The target is a DNA primase/polymerase bifunctional N-terminal domain-containing protein from Streptomyces.

Target sequence: MVGLEWMPPPGTVWAVEAGEYWDAVRVDRSLGLLALKELGDSAGPVIQDPWGKILYFLVPPGSTRDWDVEHTVPCGPSHYVGVPPLEAEEHSLHWVIPPGRGRGCTRPADLRRELLCVIRPRAVVPGGPTGTRAHEGGSLERAH

Starting minibinder, 63 residues: SVEQKHNMLVTFFEKQLKKRGITDLDEVPDLVEEYQDDFPGFLDDPEKKQAVIDAAREWLKQQ

In silico complex, binder last:
Amino acid sequence: MVGLEWMPPPGTVWAVEAGEYWDAVRVDRSLGLLALKELGDSAGPVIQDPWGKILYFLVPPGSTRDWDVEHTVPCGPSHYVGVPPLEAEEHSLHWVIPPGRGRGCTRPADLRRELLCVIRPRAVVPGGPTGTRAHEGGSLERAH
Amino acid sequence: SVEQKHNMLVTFFEKQLKKRGITDLDEVPDLVEEYQDDFPGFLDDPEKKQAVIDAAREWLKQQ
Repeated sequence: MVGLEWMPPPGTVWAVEAGEYWDAVRVDRSLGLLALKELGDSAGPVIQDPWGKILYFLVPPGSTRDWDVEHTVPCGPSHYVGVPPLEAEEHSLHWVIPPGRGRGCTRPADLRRELLCVIRPRAVVPGGPTGTRAHEGGSLERAH
Repeated sequence: SVEQKHNMLVTFFEKQLKKRGITDLDEVPDLVEEYQDDFPGFLDDPEKKQAVIDAAREWLKQQ
């Protein structure tokens, strides 16, 4: 067993305050799964709440201080996240990617990039052969 | 499971009530609402929220 102070024992779910061991980025499951697919092997630990239809991407502590990605919720100090035990089943709160099974927390820049790609799927590419239309992006750029 | 999330939240609010020194049953609903955004899909359901409030109040009566 990995000796993580914030990991609940089997059969238990804990409410853990973000900010000390990790921050988290909360996103709707549909968008989060798309971003997770694009991250591939770069993704760190991910919690899924199938009931709430949300994902939490664990990111390094402090990473959400200036987080500005639309349609996501930064979870830092004062925010609590439900953390499942390692063996939790997929019909309840569970790990899609458990801690200690990869490269650690997802890098904030990678997560931001992939979330923005799924939120703005047809972003106009500036500076391409006909790239002048990049500055005329429609309502996607007004998303709050 | 629903039961696991309920138990997590009741334990969480017991700790918050103790940490803040809250002894008044009438303050419990406001405390639970303070954290409603932390636990989407559970505390935004009125029945599940009330169950947590009721359990936290029962614990508080026993203190």

All structures and the effects of all mutations are inferred by computation, not measured.

The first candidate has leucine in place of binder Gln4, and its predicted affinity sinks below that of the parent sequence, the best design so far. Gln4, in helix 1, only grazes target Gly11, Val13 and Ser92, yet with leucine the binder cannot be placed reliably. These target loops may prefer a neighbor capable of hydrogen bonding.

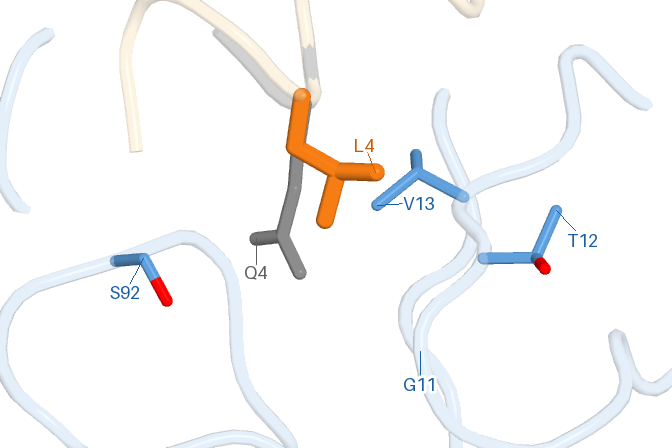
Leucine in place of Gln4, overlaid on the parent pose near target Gly11, Val13 and Ser92, with the old side chain gray, the new one orange and target residues blue. These views use one predicted model apiece and draw its polar contacts as dashes; a bond that most other predictions lack is treated as absent in the text.

Consider glycine in place of Ser1. Relative to the parent sequence, predicted affinity is greatly lowered. The binder's terminal serine lightly brushes target Ser92, and the glycine candidate has no well-defined binding mode. So faint a contact hardly explains the loss, although glycine may loosen the start of helix 1.

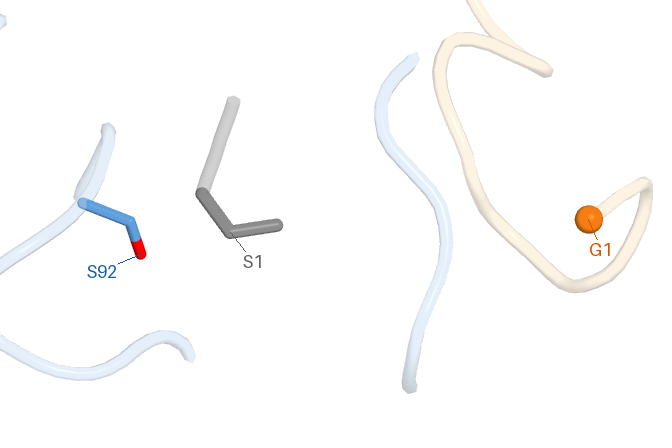
Glycine in place of Ser1, overlaid on the parent pose beside target Ser92.

Calculations indicate that glycine in place of Pro40 disfavors complex formation. The proline, in binder helix 3, rests against Arg26 and Ile54 on the target's strands. Glycine has no side chain to offer this surface, which may be why the candidate's position on the target becomes uncertain.

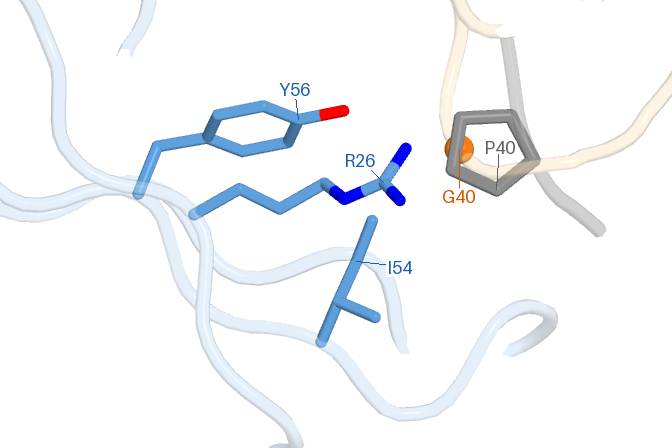
Glycine in place of Pro40, with target Arg26, Ile54 and Tyr56.

With valine in place of Phe12, binding is expected to be weaker than that of the parent sequence. Phe12 extends from helix 1 to lie against target Ala15 and Tyr80. No convincing complex emerges with valine, which is also hydrophobic but probably too short to cover the same patch.

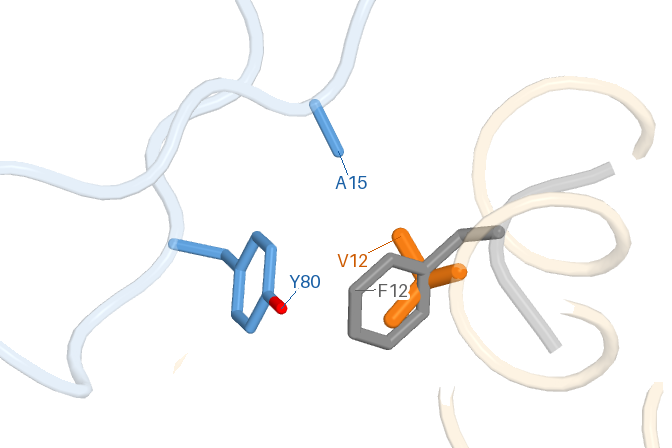
Valine in place of Phe12, with target Ala15 and Tyr80.

The candidate with phenylalanine in place of His6 is predicted to be a much stronger binder, and it becomes the parent sequence. Neither residue at this helix 1 position makes lasting contact with the target, so contacts do not explain the gain. An indirect effect on the binder's own fold is possible.

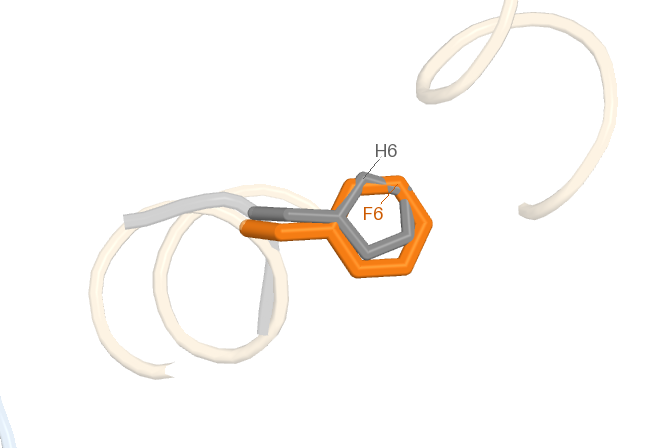
Phenylalanine in place of His6, with no target residue near enough to draw.

With methionine in place of Leu17, modelled engagement of the target persists essentially unchanged. This helix 1 position has no stable contact with the target before or after the mutation, and the two hydrophobic side chains, similar in size, appear interchangeable. The parent sequence keeps leucine.

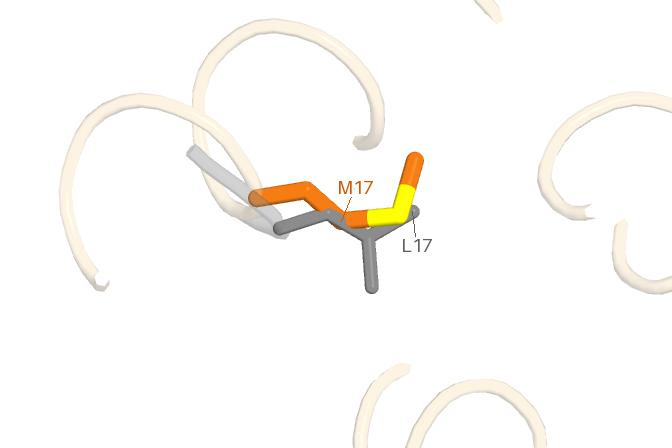
Methionine in place of Leu17, with no target residue near enough to draw.

With serine in place of Pro40, predicted affinity falls far below that of the parent sequence. Serine forms a hydrogen bond to target Arg26 but gives up the proline's packing against Arg26 and Ile54. Together with the glycine result, this suggests that nonpolar bulk is worth more here than a small polar group. Arginine, despite its charge, has a hydrocarbon stem that can support such packing.

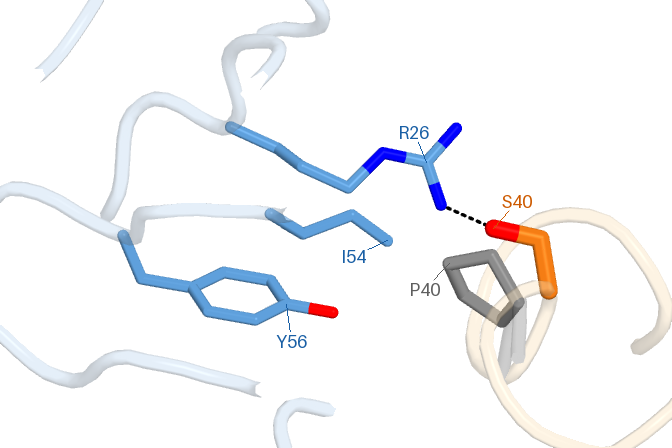
Serine in place of Pro40, with target Arg26, Ile54 and Tyr56.

Consider isoleucine in place of Val2. Computed affinity is neither appreciably raised nor lowered. Both branched side chains lean from helix 1 onto Trp51 in a target loop, and the extra carbon of isoleucine seems to add little to that contact. Valine is retained.

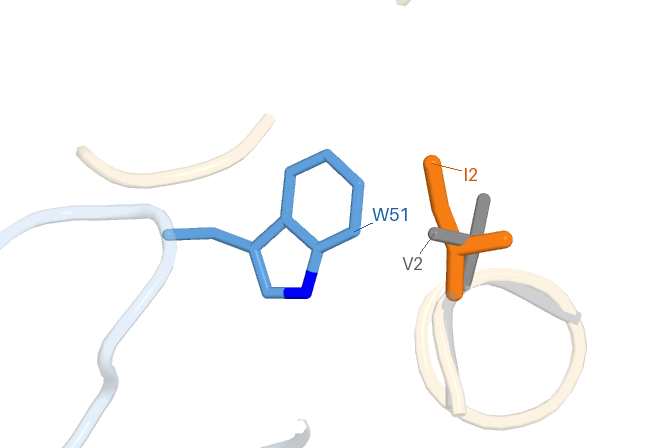
Isoleucine in place of Val2, with target Trp51.

Calculations indicate that lysine in place of Gln4 strongly disfavors complex formation. In the current parent sequence, Gln4 lies against target Gly11 and Val13 and forms a hydrogen bond to the Gly11 backbone. The lysine candidate finds no dependable orientation. Since neither a hydrophobic nor a positively charged replacement serves, this loop seems to suit the neutral amide of glutamine.

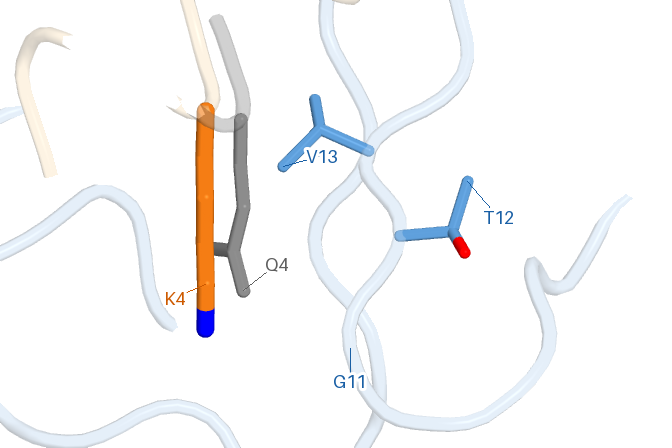
Lysine in place of Gln4, with target Gly11, Thr12 and Val13.

For the candidate with leucine in place of Tyr35, binding is expected to be weaker than that of the parent sequence. Tyr35, in helix 2, sits against target Tyr80, whereas leucine maintains no contact with the target. Binder Gln16 gains a hydrogen bond to Tyr80, but this apparently does not make up for the lost contact between aromatic residues.

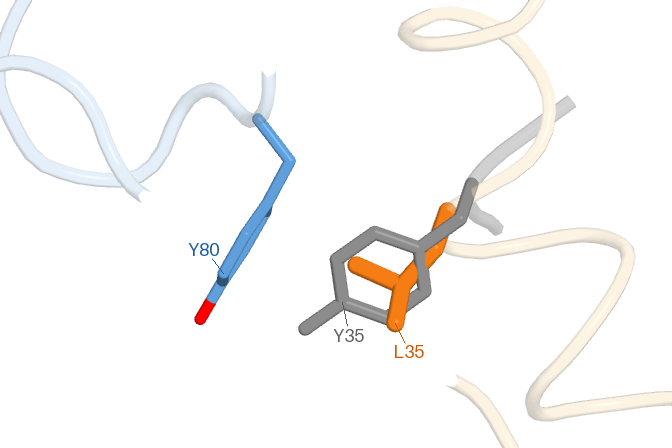
Leucine in place of Tyr35, with target Tyr80.

Valine in place of Met8 yields a much weaker predicted binder. The methionine stretches from helix 1 across target Val13, Trp14 and Ala15, where a loop runs into a strand. With valine, the arrangement of the complex is uncertain. Its short, beta-branched side chain probably cannot span these residues, and it is also less suited to a helix.

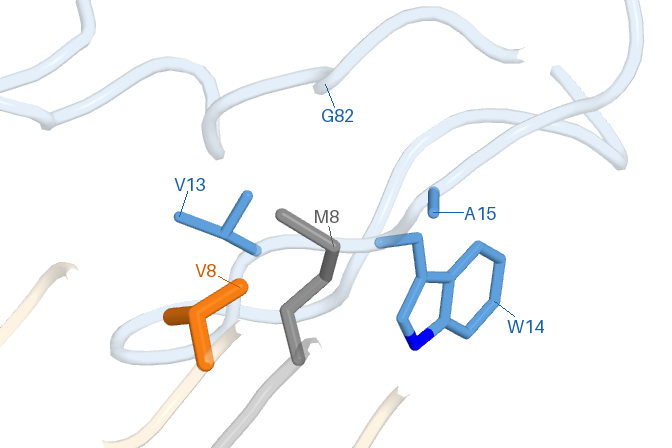
Valine in place of Met8, with target Val13, Trp14, Ala15 and Gly82.

With tryptophan in place of Asp38, modelled engagement of the target wanes sharply. Asp38, in helix 2, nestles against target His79 and forms a hydrogen bond to the backbone of Tyr80. The candidate has no reliable bound position, plausibly because the bulky indole ring cannot reproduce the hydrogen bond accepted by a compact carboxylate.

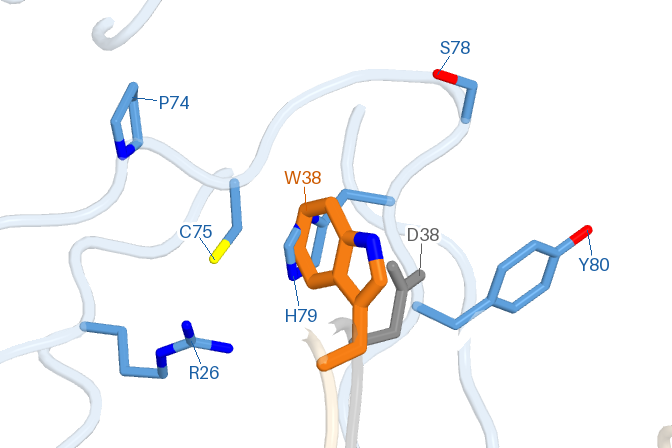
Tryptophan in place of Asp38, overlaid on the parent pose near target Arg26, Ser78, His79 and Tyr80.

With valine in place of Pro40, predicted affinity rises above that of the parent sequence, and the mutation is carried forward alongside Phe6. Valine keeps the packing against target Arg26, though not against Ile54, and binder Asp37 gains a salt bridge to Arg26. Unlike glycine and serine, valine preserves nonpolar bulk, and replacing the rigid proline ring may let the nearby aspartate approach the arginine more favorably.

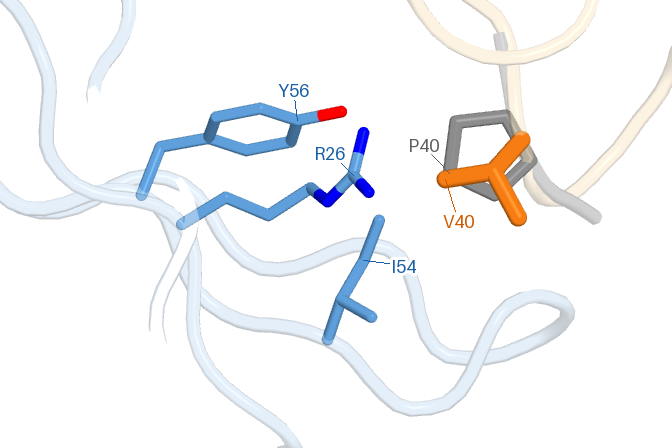
Valine in place of Pro40, with target Arg26, Ile54 and Tyr56.

Consider methionine in place of Asp38. Relative to the new parent sequence, predicted affinity is greatly lowered. The aspartate now touches both target His79 and Tyr80 while keeping its hydrogen bond to the Tyr80 backbone, and methionine leaves the binding mode unresolved. A flexible side chain thus fares poorly, as rigid tryptophan does, which points to a need for a short hydrogen bond acceptor.

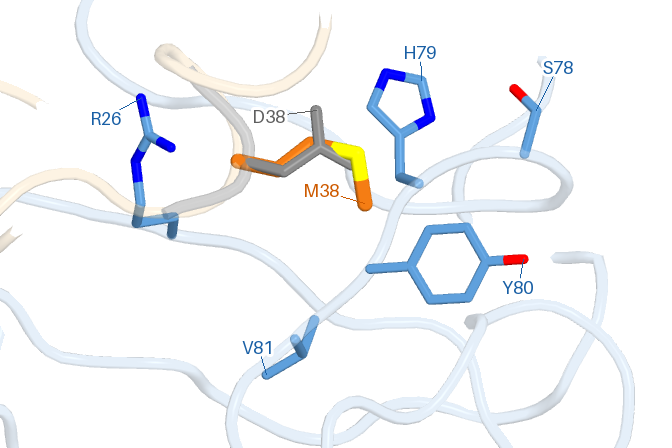
Methionine in place of Asp38, overlaid on the parent pose near target Arg26, Ser78, His79 and Tyr80.

Calculations indicate that methionine in place of Phe12 strongly disfavors complex formation. Phenylalanine covers target Ala15 and Tyr80, whereas the methionine candidate cannot be positioned with confidence. Methionine has more reach than valine, yet neither substitutes, so the flat aromatic ring probably matters beyond hydrophobicity alone.

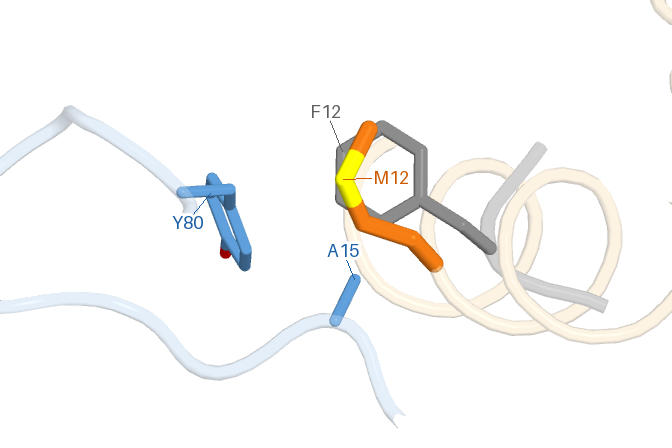
Methionine in place of Phe12, with target Ala15 and Tyr80.

With tyrosine in place of Lys5, binding is expected to be much stronger, and this candidate becomes the parent sequence. The helix 1 lysine forms a salt bridge with target Asp49, while tyrosine instead settles against Trp51 and Leu93 in the target's loops. Binder Phe42 also comes to rest on Trp51, and binder Gln4 loses its contact with target Val13. Covering these hydrophobic loop residues appears to outweigh the ion pair, whose partners must shed water to interact.

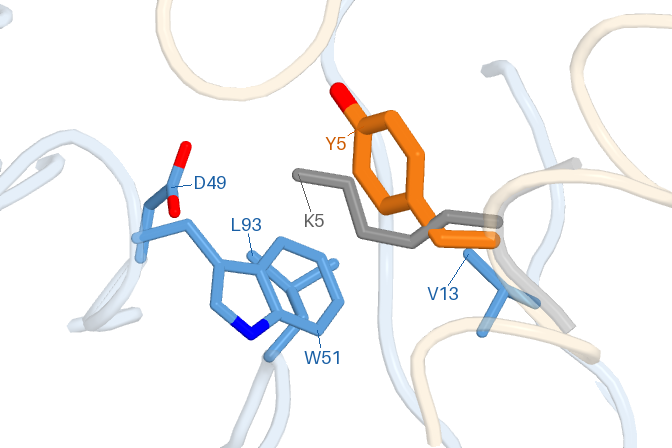
Tyrosine in place of Lys5, with target Val13, Asp49, Trp51 and Leu93.

The candidate with asparagine in place of Phe42 is predicted to be a weaker binder than the parent sequence. This helix 3 position trades its packing against target Trp51 for a hydrogen bond to target Asp49, and binder Val40 picks up a contact with target Ile54. Neither gain seems to compensate. As at binder position 5, aromatic contact with Trp51 appears more valuable than polar contact with Asp49.

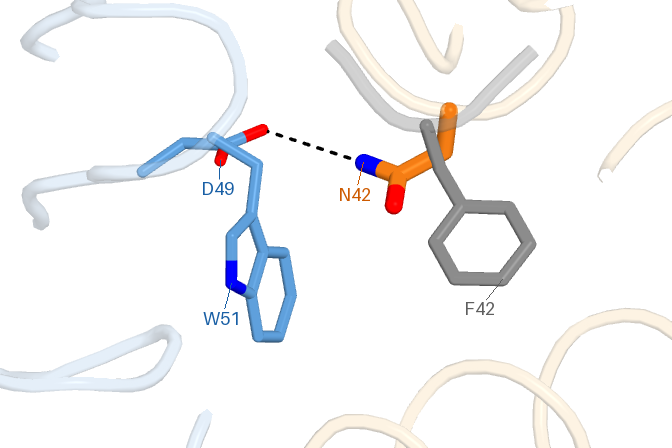
Asparagine in place of Phe42, with target Asp49 and Trp51.

The best design overall carries tyrosine in place of Lys5, phenylalanine in place of His6 and valine in place of Pro40. It is predicted to bind far better than the starting design, and its interface is modelled with confidence.

Final sequence: SVEQYFNMLVTFFEKQLKKRGITDLDEVPDLVEEYQDDFVGFLDDPEKKQAVIDAAREWLKQQ

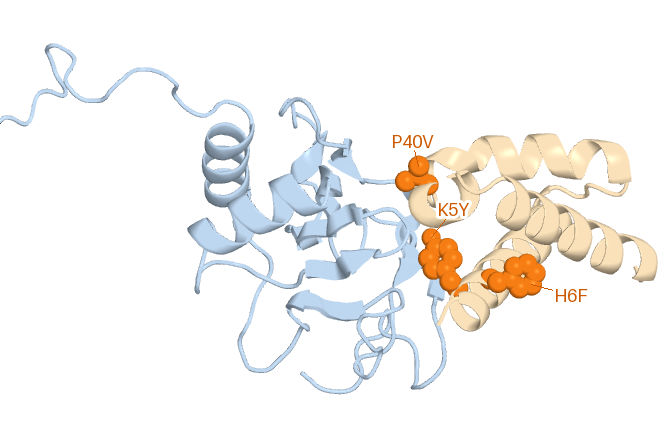
The whole final complex, with the target pale blue, the binder pale orange and the side chains that differ from the start as orange spheres.

The predictions favor a binder that covers two largely hydrophobic patches on this target. At the first, aromatic residues at binder positions 12, 35 and 39 gather around target Tyr80, with Phe12 and Phe39 also reaching target Ala15, while the long side chain of binder Met8 spans target Val13 to Ala15. The role of Phe39 rests on its contacts alone. At the second, aromatic residues at binder positions 5 and 42 meet target Trp51, joined by either valine or isoleucine at position 2. Phenylalanine is also favored over histidine at binder position 6, despite making no persistent contact.

The favored polar residues include Gln4 and Asp38, which form hydrogen bonds to the target backbone at Gly11 and Tyr80, respectively, and Ser1, whose backbone bonds to target Ser92 in the final design. Target Arg26 is best served by a compact nonpolar side chain at binder position 40, with Asp37 nearby to form a salt bridge. The predictions argue against glycine at binder position 1, glycine or serine at 40, a short side chain at 8, leucine or lysine at 4, and large hydrophobic residues at 38. They also disfavor giving up an aromatic contact with target Trp51 or Tyr80, even when a hydrogen bond or salt bridge comes in exchange.